The target is an LptE family protein from Spirosomataceae. The binding site spans a face of its helices, neighbouring strands and its C-terminal tail.

Target sequence: MIIISCTLITGCKIYSFTGTTLSSELKTITIQNVVMGTAGGPANLTLTFTEKLKEYYQRNTSLKLKPNDADLLLESTIVGYELTPVSATSSDKAALNRLTIRVEVRFVNAKNEEENFEKEFSFYQDFPQEQTLSQVEGSLVPKIIDQLVLNIFTDTAAQW

The starting design is a 93-residue minibinder: SDEEVEKVKNPEAREVMKRIVGKKLEDIDPDEVEREIKELKKKVSKEDFKEFMRAFYDWAKRMRDEFPGDQELQEKWTRLMDILLSFRKEMQQ

Binder helices 4 and 5 initially reach from target Phe123, past Thr154, to the terminal Trp160. All structures and binding effects described here come from computation, not experiment. Every mutation is in the binder, and each mutant is compared with the baseline, the best design up to that point.

## Mutant 1

What does Tyr57→Leu/Gln71→His/Leu84→Tyr do, across helices 4 and 5?

Result: Predicted affinity is much higher, and this becomes the baseline. Leu84 only grazed target Trp160, whereas Tyr84 lies against it and hydrogen-bonds to the target's Ala158 backbone. Leu57 gives up tyrosine's bond to target Thr154 but rests against Ala158 and Gln159, while His71 bonds to target Lys143. The binder repositions, bringing its Phe49 and Lys50 onto target Trp160. Better enclosure of the tail may explain the gain, though no mutation is isolated.

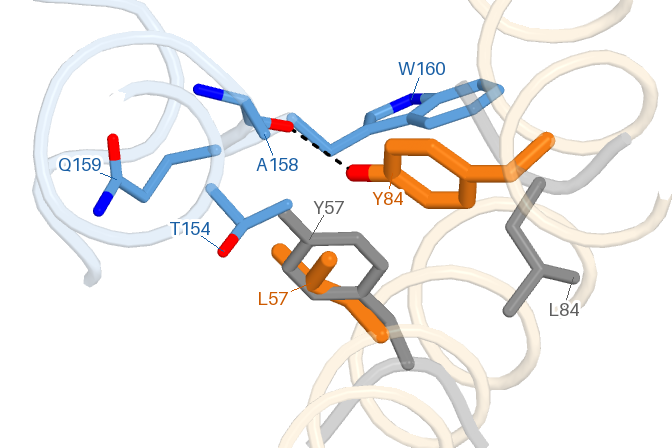
Tyr57→Leu and Leu84→Tyr near target Thr154, Ala158 and Trp160, with old side chains gray, new ones orange and target residues blue. In every panel, a dashed line is a polar contact in that particular model; the text counts only contacts that most of the models share.

## Mutant 2

How does helix 5 take Trp77→Phe/Met91→Phe?

Result: The mutant ranks higher, and both mutations carry forward. Phe77 keeps tryptophan's contact with target Leu150 but leaves Gln147, and binder Met81 now reaches that leucine too. Phe91 meets target Trp160, as methionine did. A snugger hydrophobic fit may outweigh the lost salt bridge between binder Lys61 and target Asp155.

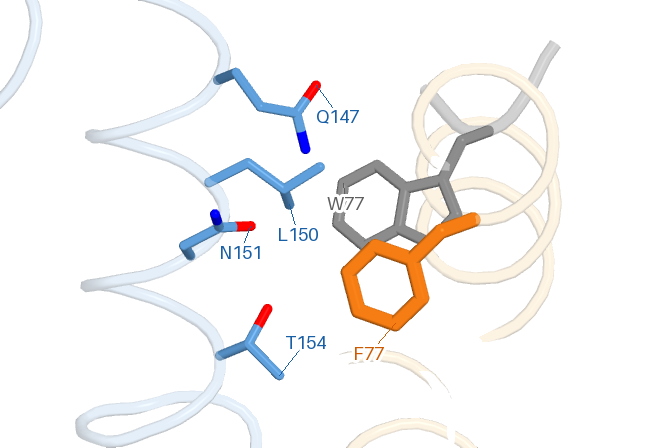
Trp77→Phe beside target Gln147, Leu150 and Thr154.

## Mutant 3

What follows from Asp65→Gln/Tyr84→Met?

Result: Predicted affinity is much lower, so the baseline stands. Met84 still meets target Trp160, but loses tyrosine's contact and backbone hydrogen bond with Ala158. Gln65, replacing a residue with no lasting contact, merely brushes target Asp155. The likelier cost is at 84, where methionine supplies neither ring nor hydroxyl.

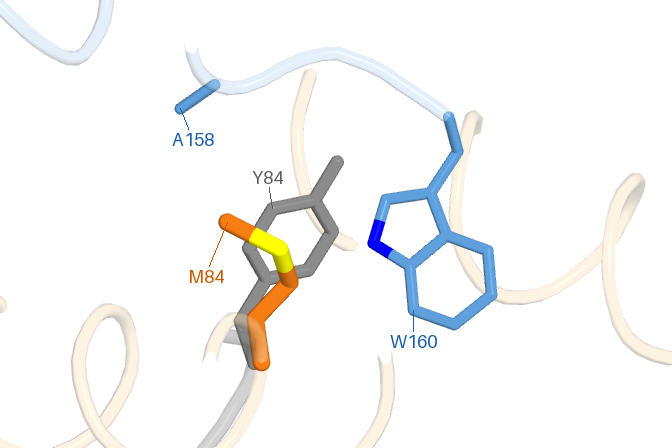
Tyr84→Met near target Ala158 and Trp160, with the old binder laid onto the new pose.

## Mutant 4

What about Thr78→Ala alone, in helix 5?

Result: It ranks higher and is kept. Threonine skimmed target Gln147 and Leu150; alanine skims only Leu150. Binder Phe77 gains contact with target Thr154, while binder Gln74 leaves Gln147. A small, nonpolar residue that favors helices plausibly lets this stretch settle against the target.

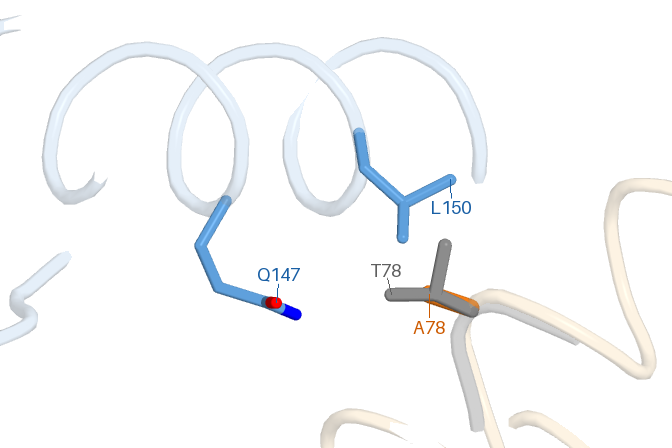
Thr78→Ala opposite target Gln147 and Leu150.

## Mutant 5

Where does Met63→Ile/His71→Asn/Arg88→Lys land?

Result: The ranking is essentially unchanged, and the baseline stays. Position 63 remains off the interface. Asn71 reproduces what histidine does in this baseline, touching target Phe123 and Tyr124 and bonding to the latter's backbone. Lys88 retains arginine's backbone bonds to target Ala157 and Gln159 but drops those to Asn60 and Ala158, so part of that network seems dispensable.

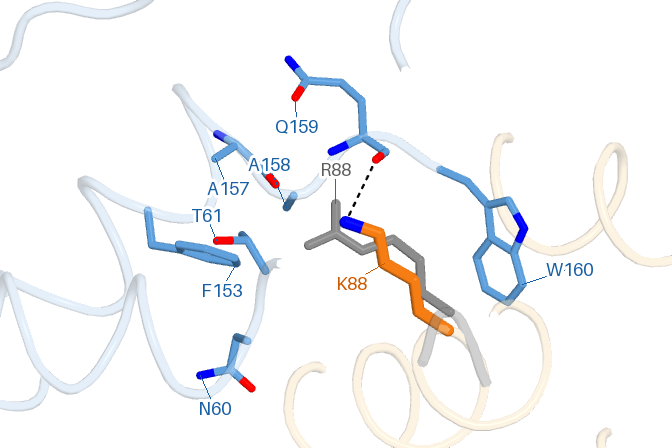
Arg88→Lys among target Asn60 and Ala157 through Trp160.

## Mutant 6

How does Met53→Phe/Ala78→Ser compare?

Result: This mutant ranks far lower and is dropped. Residue 53 still meets target Trp160, and residue 78 still grazes target Leu150, so the contacts do not explain the fall. A rigid ring might fit worse than flexible methionine, or serine might weaken helix 5.

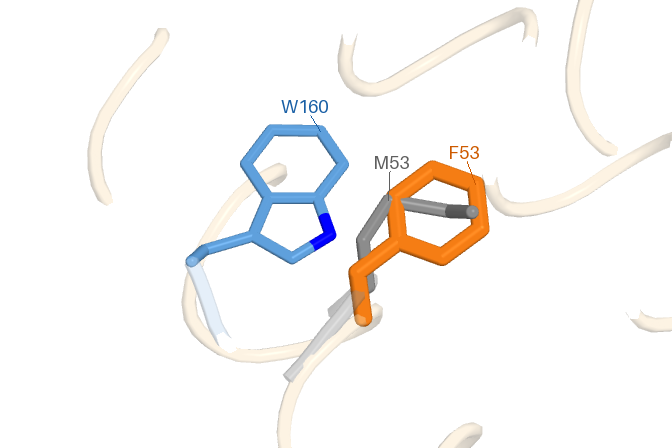
Met53→Phe beside target Trp160.

## Mutant 7

What comes of Glu26→Lys/Glu51→Thr, in a loop and helix 4?

Result: Predicted affinity is about the same, and neither mutation is kept. Neither position holds a contact with the target, before or after, which probably explains why shedding these negative charges matters so little.

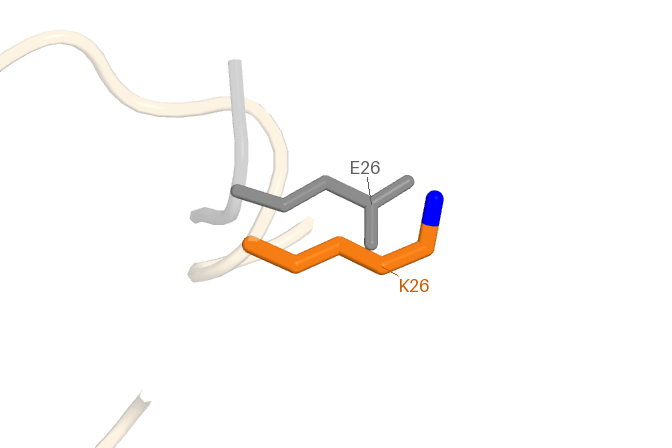
Glu26→Lys, with no target residue close enough to draw.

## Mutant 8

How does helix 4 respond to Arg54→Ser/Arg64→Tyr?

Result: The mutant ranks lower and is set aside. Tyr64 removes a like-charge approach to target Lys119, hydrogen-bonds to it and Asp155, and lies against Phe121. However, arginine's salt bridge to target Asp155 disappears, binder His71 leaves target Phe123 and Tyr124, and Ser54 loses a faint touch on target Trp160. The new contacts apparently fail to repay those losses.

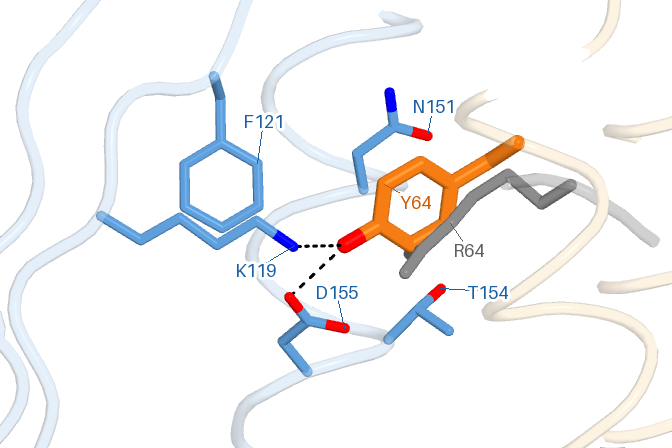
Arg64→Tyr among target Lys119, Phe121, Asn151 and Asp155.

## Mutant 9

What happens with Arg54→Ser/Lys61→Ser/Lys89→Ser?

Result: Predicted affinity is far lower, leaving the baseline in place. Lys61 rested against target Thr154, which serine scarcely reaches. Light contacts from binder 54 to target Trp160 and binder 89 to target Arg59 vanish, and binder Leu85 and Arg88 let go of target Asn60. Serine may cost both reach and helix stability.

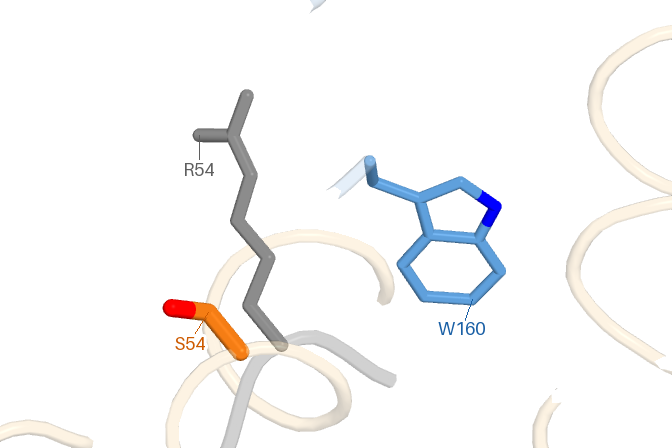
Arg54→Ser near target Trp160.

## Mutant 10

What is the effect of Met53→Arg/Phe77→Ser/Phe87→Tyr?

Result: The design ranks much lower and is discarded. Met53 and Phe87 lay against target Trp160, and Phe77 against target Leu150 and Thr154; none of their replacements holds a contact. The binder shifts, and its Phe49, Lys50 and Tyr84 also leave Trp160. Added polarity probably disrupts both hydrophobic patches.

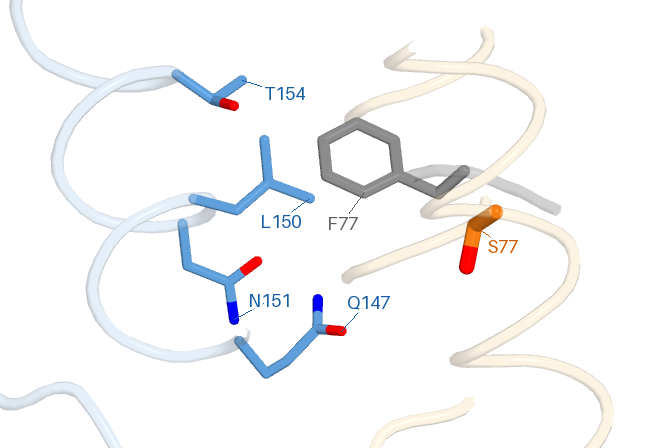
Phe77→Ser opposite target Leu150 and Thr154.

## Mutant 11

How does Gln74→Met/Tyr84→Asp/Arg88→Lys fare in helix 5?

Result: It ranks lower, so nothing carries forward. Met74 touches target Phe123 as glutamine did. Asp84 hydrogen-bonds to target Trp160 but loses tyrosine's hold on Ala158, and Lys88 bonds to less of the target backbone than arginine. Since Lys88 was tolerated in mutant 5, suspicion falls mainly on losing the tyrosine.

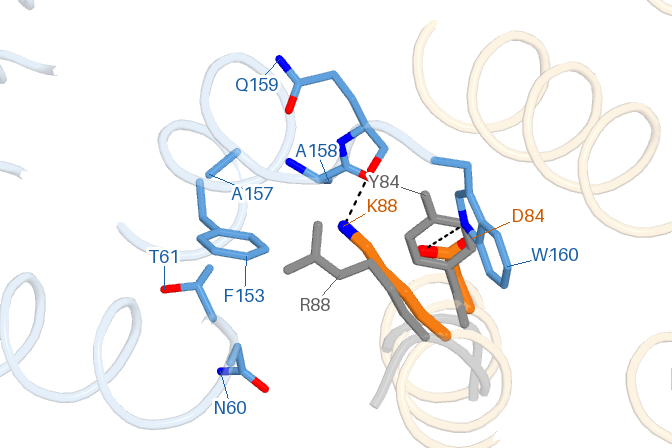
Arg88→Lys and Tyr84→Asp near target Asn60 and Ala157 through Trp160.

## Mutant 12

What does Lys61→Glu/Phe91→Trp bring?

Result: Predicted affinity is much lower, and the baseline holds. Glu61 still rests against target Thr154 but places a negative charge near Asp155, and binder Arg64 loses its bond to the target's Asn151 backbone. Trp91 meets target Trp160 as phenylalanine did. Repulsion is a plausible cause, although the bulkier ring may contribute.

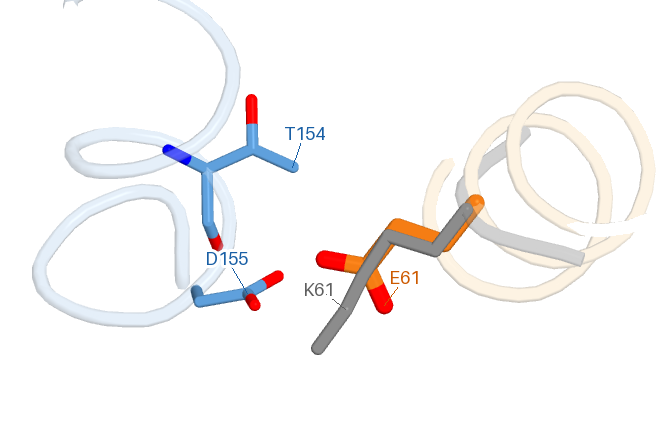
Lys61→Glu beside target Thr154 and Asp155.

## Mutant 13

What should we expect of Met53→Lys/Tyr84→Glu/Leu85→Ile?

Result: The mutant ranks far lower and is not retained. Its placement on the target is too uncertain to describe new contacts. In the baseline, Met53 and Tyr84 flank target Trp160, while Leu85 sits against target Tyr56, Asn60 and Phe153. Charged replacements around the tryptophan and a β-branched residue in helix 5 could each hurt.

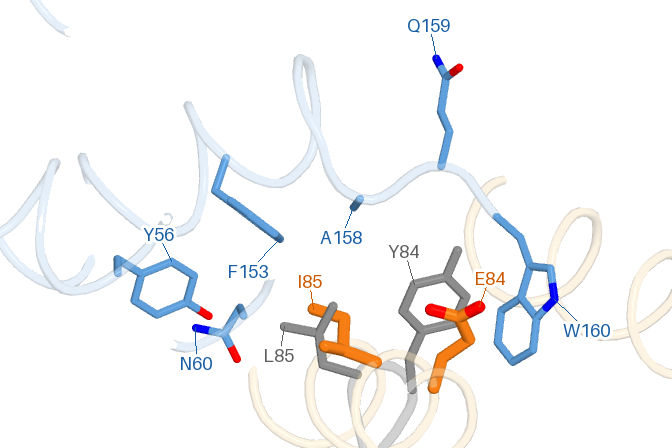
Leu85→Ile and Tyr84→Glu near target Tyr56, Phe153 and Trp160, with the mutant laid onto the earlier design's pose.

## Mutant 14

Where does Ala60→Leu/His71→Asn/Tyr84→Lys leave the design?

Result: It ranks much lower, and the baseline remains. Lys84 preserves the backbone bond to target Ala158 but loses the ring's packing against Ala158 and Trp160, suggesting that the bond alone is insufficient. Binder Arg88 loses its own bond to Ala158, and Asn71 only skims the target's Phe123 strand. Binder position 60 stays off the interface, though leucine could crowd the fold.

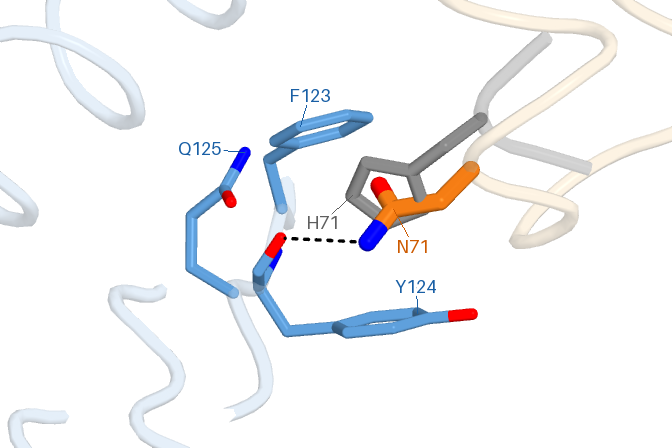
His71→Asn beside target Phe123, Tyr124 and Gln125.

## Mutant 15

What changes with Lys50→His/Pro68→Leu/Gln74→Lys?

Result: Predicted affinity is lower, so the mutations are dropped. His50 maintains contact with target Trp160, Lys74 keeps target Phe123 and adds Gln147, and Leu68 trades a light touch on Phe123 for one on target Ser122. These contacts offer no clear explanation; removing proline might loosen the loop between helices 4 and 5.

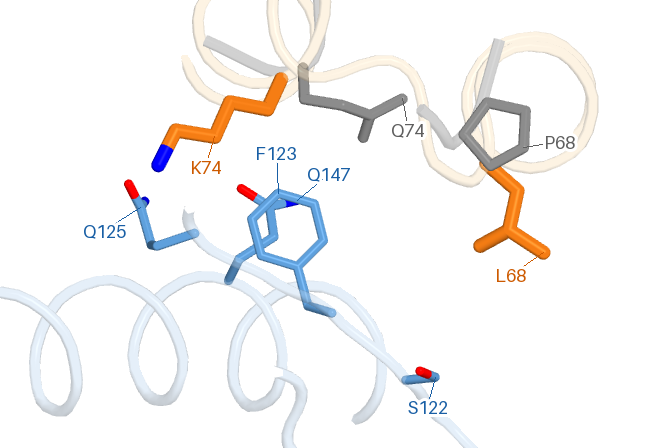
Gln74→Lys and Pro68→Leu near target Ser122, Phe123 and Gln147.

## Mutant 16

How does helix 5 handle Phe77→Leu/Ala78→Tyr/Leu85→Ala?

Result: This combination ranks far lower and is left behind. Tyr78 reaches target Asp146 and Leu150, but Leu77 lacks phenylalanine's contacts with Leu150 and Thr154, and Ala85 no longer reaches target Tyr56. Binder Met81 also leaves Thr154. Bulk at 78 may prop the helix away just as its anchors shrink.

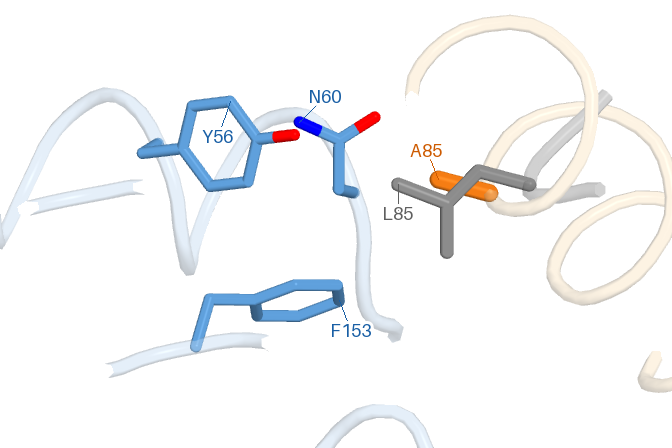
Leu85→Ala opposite target Tyr56, Asn60 and Phe153.

## Mutant 17

What do we get from Leu25→Phe/Gly69→Asp/Phe91→Glu?

Result: Predicted affinity is higher, making this the baseline. Loop position 25 remains away from the target, Asp69 keeps glycine's backbone hydrogen bond to target Tyr124, and Glu91 lies against target Trp160 as phenylalanine did. The contacts leave the gain unexplained, but indicate that 91 need not be aromatic.

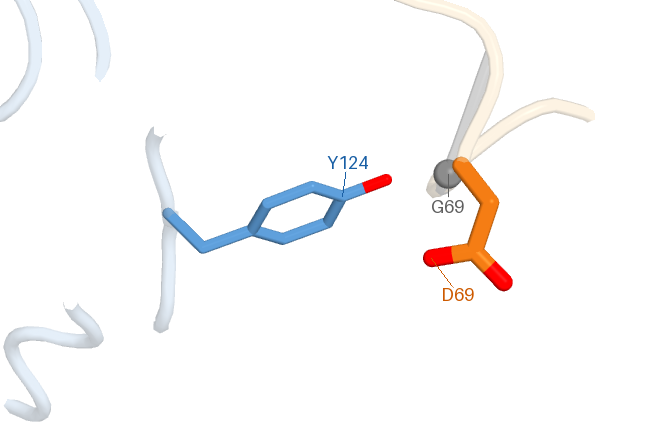
Gly69→Asp beside target Tyr124.

## Mutant 18

How does His71→Asn/Glu75→Gly/Tyr84→Lys turn out?

Result: It ranks much lower, and the baseline is retained. Lys84 touches target Trp160 but lacks tyrosine's backbone bonds to it and Ala158, and binder Arg88 also leaves Ala158. Asn71 loses histidine's bond to target Tyr124. Position 75 makes no lasting contact either way, but glycine may destabilize helix 5.

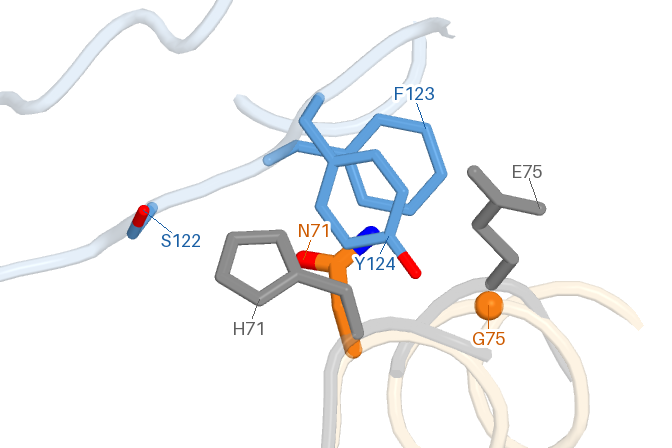
His71→Asn and Glu75→Gly near target Ser122, Phe123 and Tyr124, with the old binder laid onto the new pose.

## What the target wants

The best design is mutant 17, which ranks far above the start and has a confidently predicted interface. It accumulates Leu25→Phe/Tyr57→Leu/Gly69→Asp/Gln71→His/Trp77→Phe/Thr78→Ala/Leu84→Tyr/Met91→Glu.

Final sequence: SDEEVEKVKNPEAREVMKRIVGKKFEDIDPDEVEREIKELKKKVSKEDFKEFMRAFLDWAKRMRDEFPDDHELQEKFARLMDIYLSFRKEEQQ

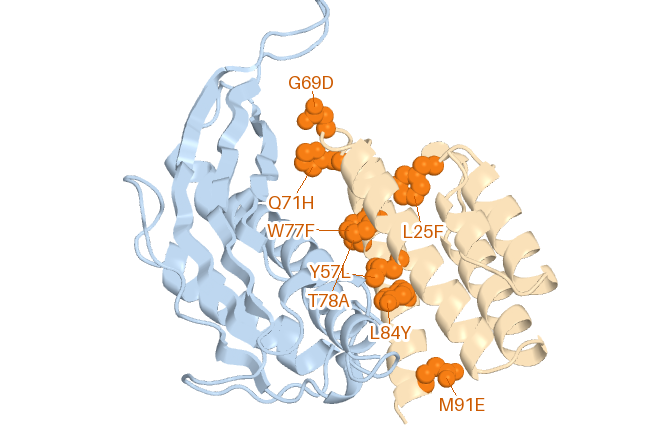
The final complex, with the target pale blue, the binder pale orange and side chains that differ from the start as orange spheres.

The predictions favor enclosing target Trp160 with binder Phe49, Lys50, Met53, Tyr84, Phe87 and Arg88, with Leu57 against the adjoining tail. Tyrosine at 84 combines ring packing with backbone hydrogen bonding, and every mutant replacing it ranks lower, as does every one replacing Met53, though always alongside other mutations. Position 88 suits a long, positive hydrogen-bond donor, and 91 accepts glutamate.

Along the target's helices, the predictions favor hydrophobic Phe77 and Met81 against target Leu150 and Thr154, Leu85 against target Phe153, and a small alanine at 78, the only improvement tested alone. Positive Lys61 and Arg64 complement target Asp155, while Asp69 and His71 hydrogen-bond to target Tyr124.

The predictions argue against charge at binder 53 or 84, an acid at 61, shrinking Phe77 and bulk at 78. They also suggest caution with serine or glycine within the contacting helices.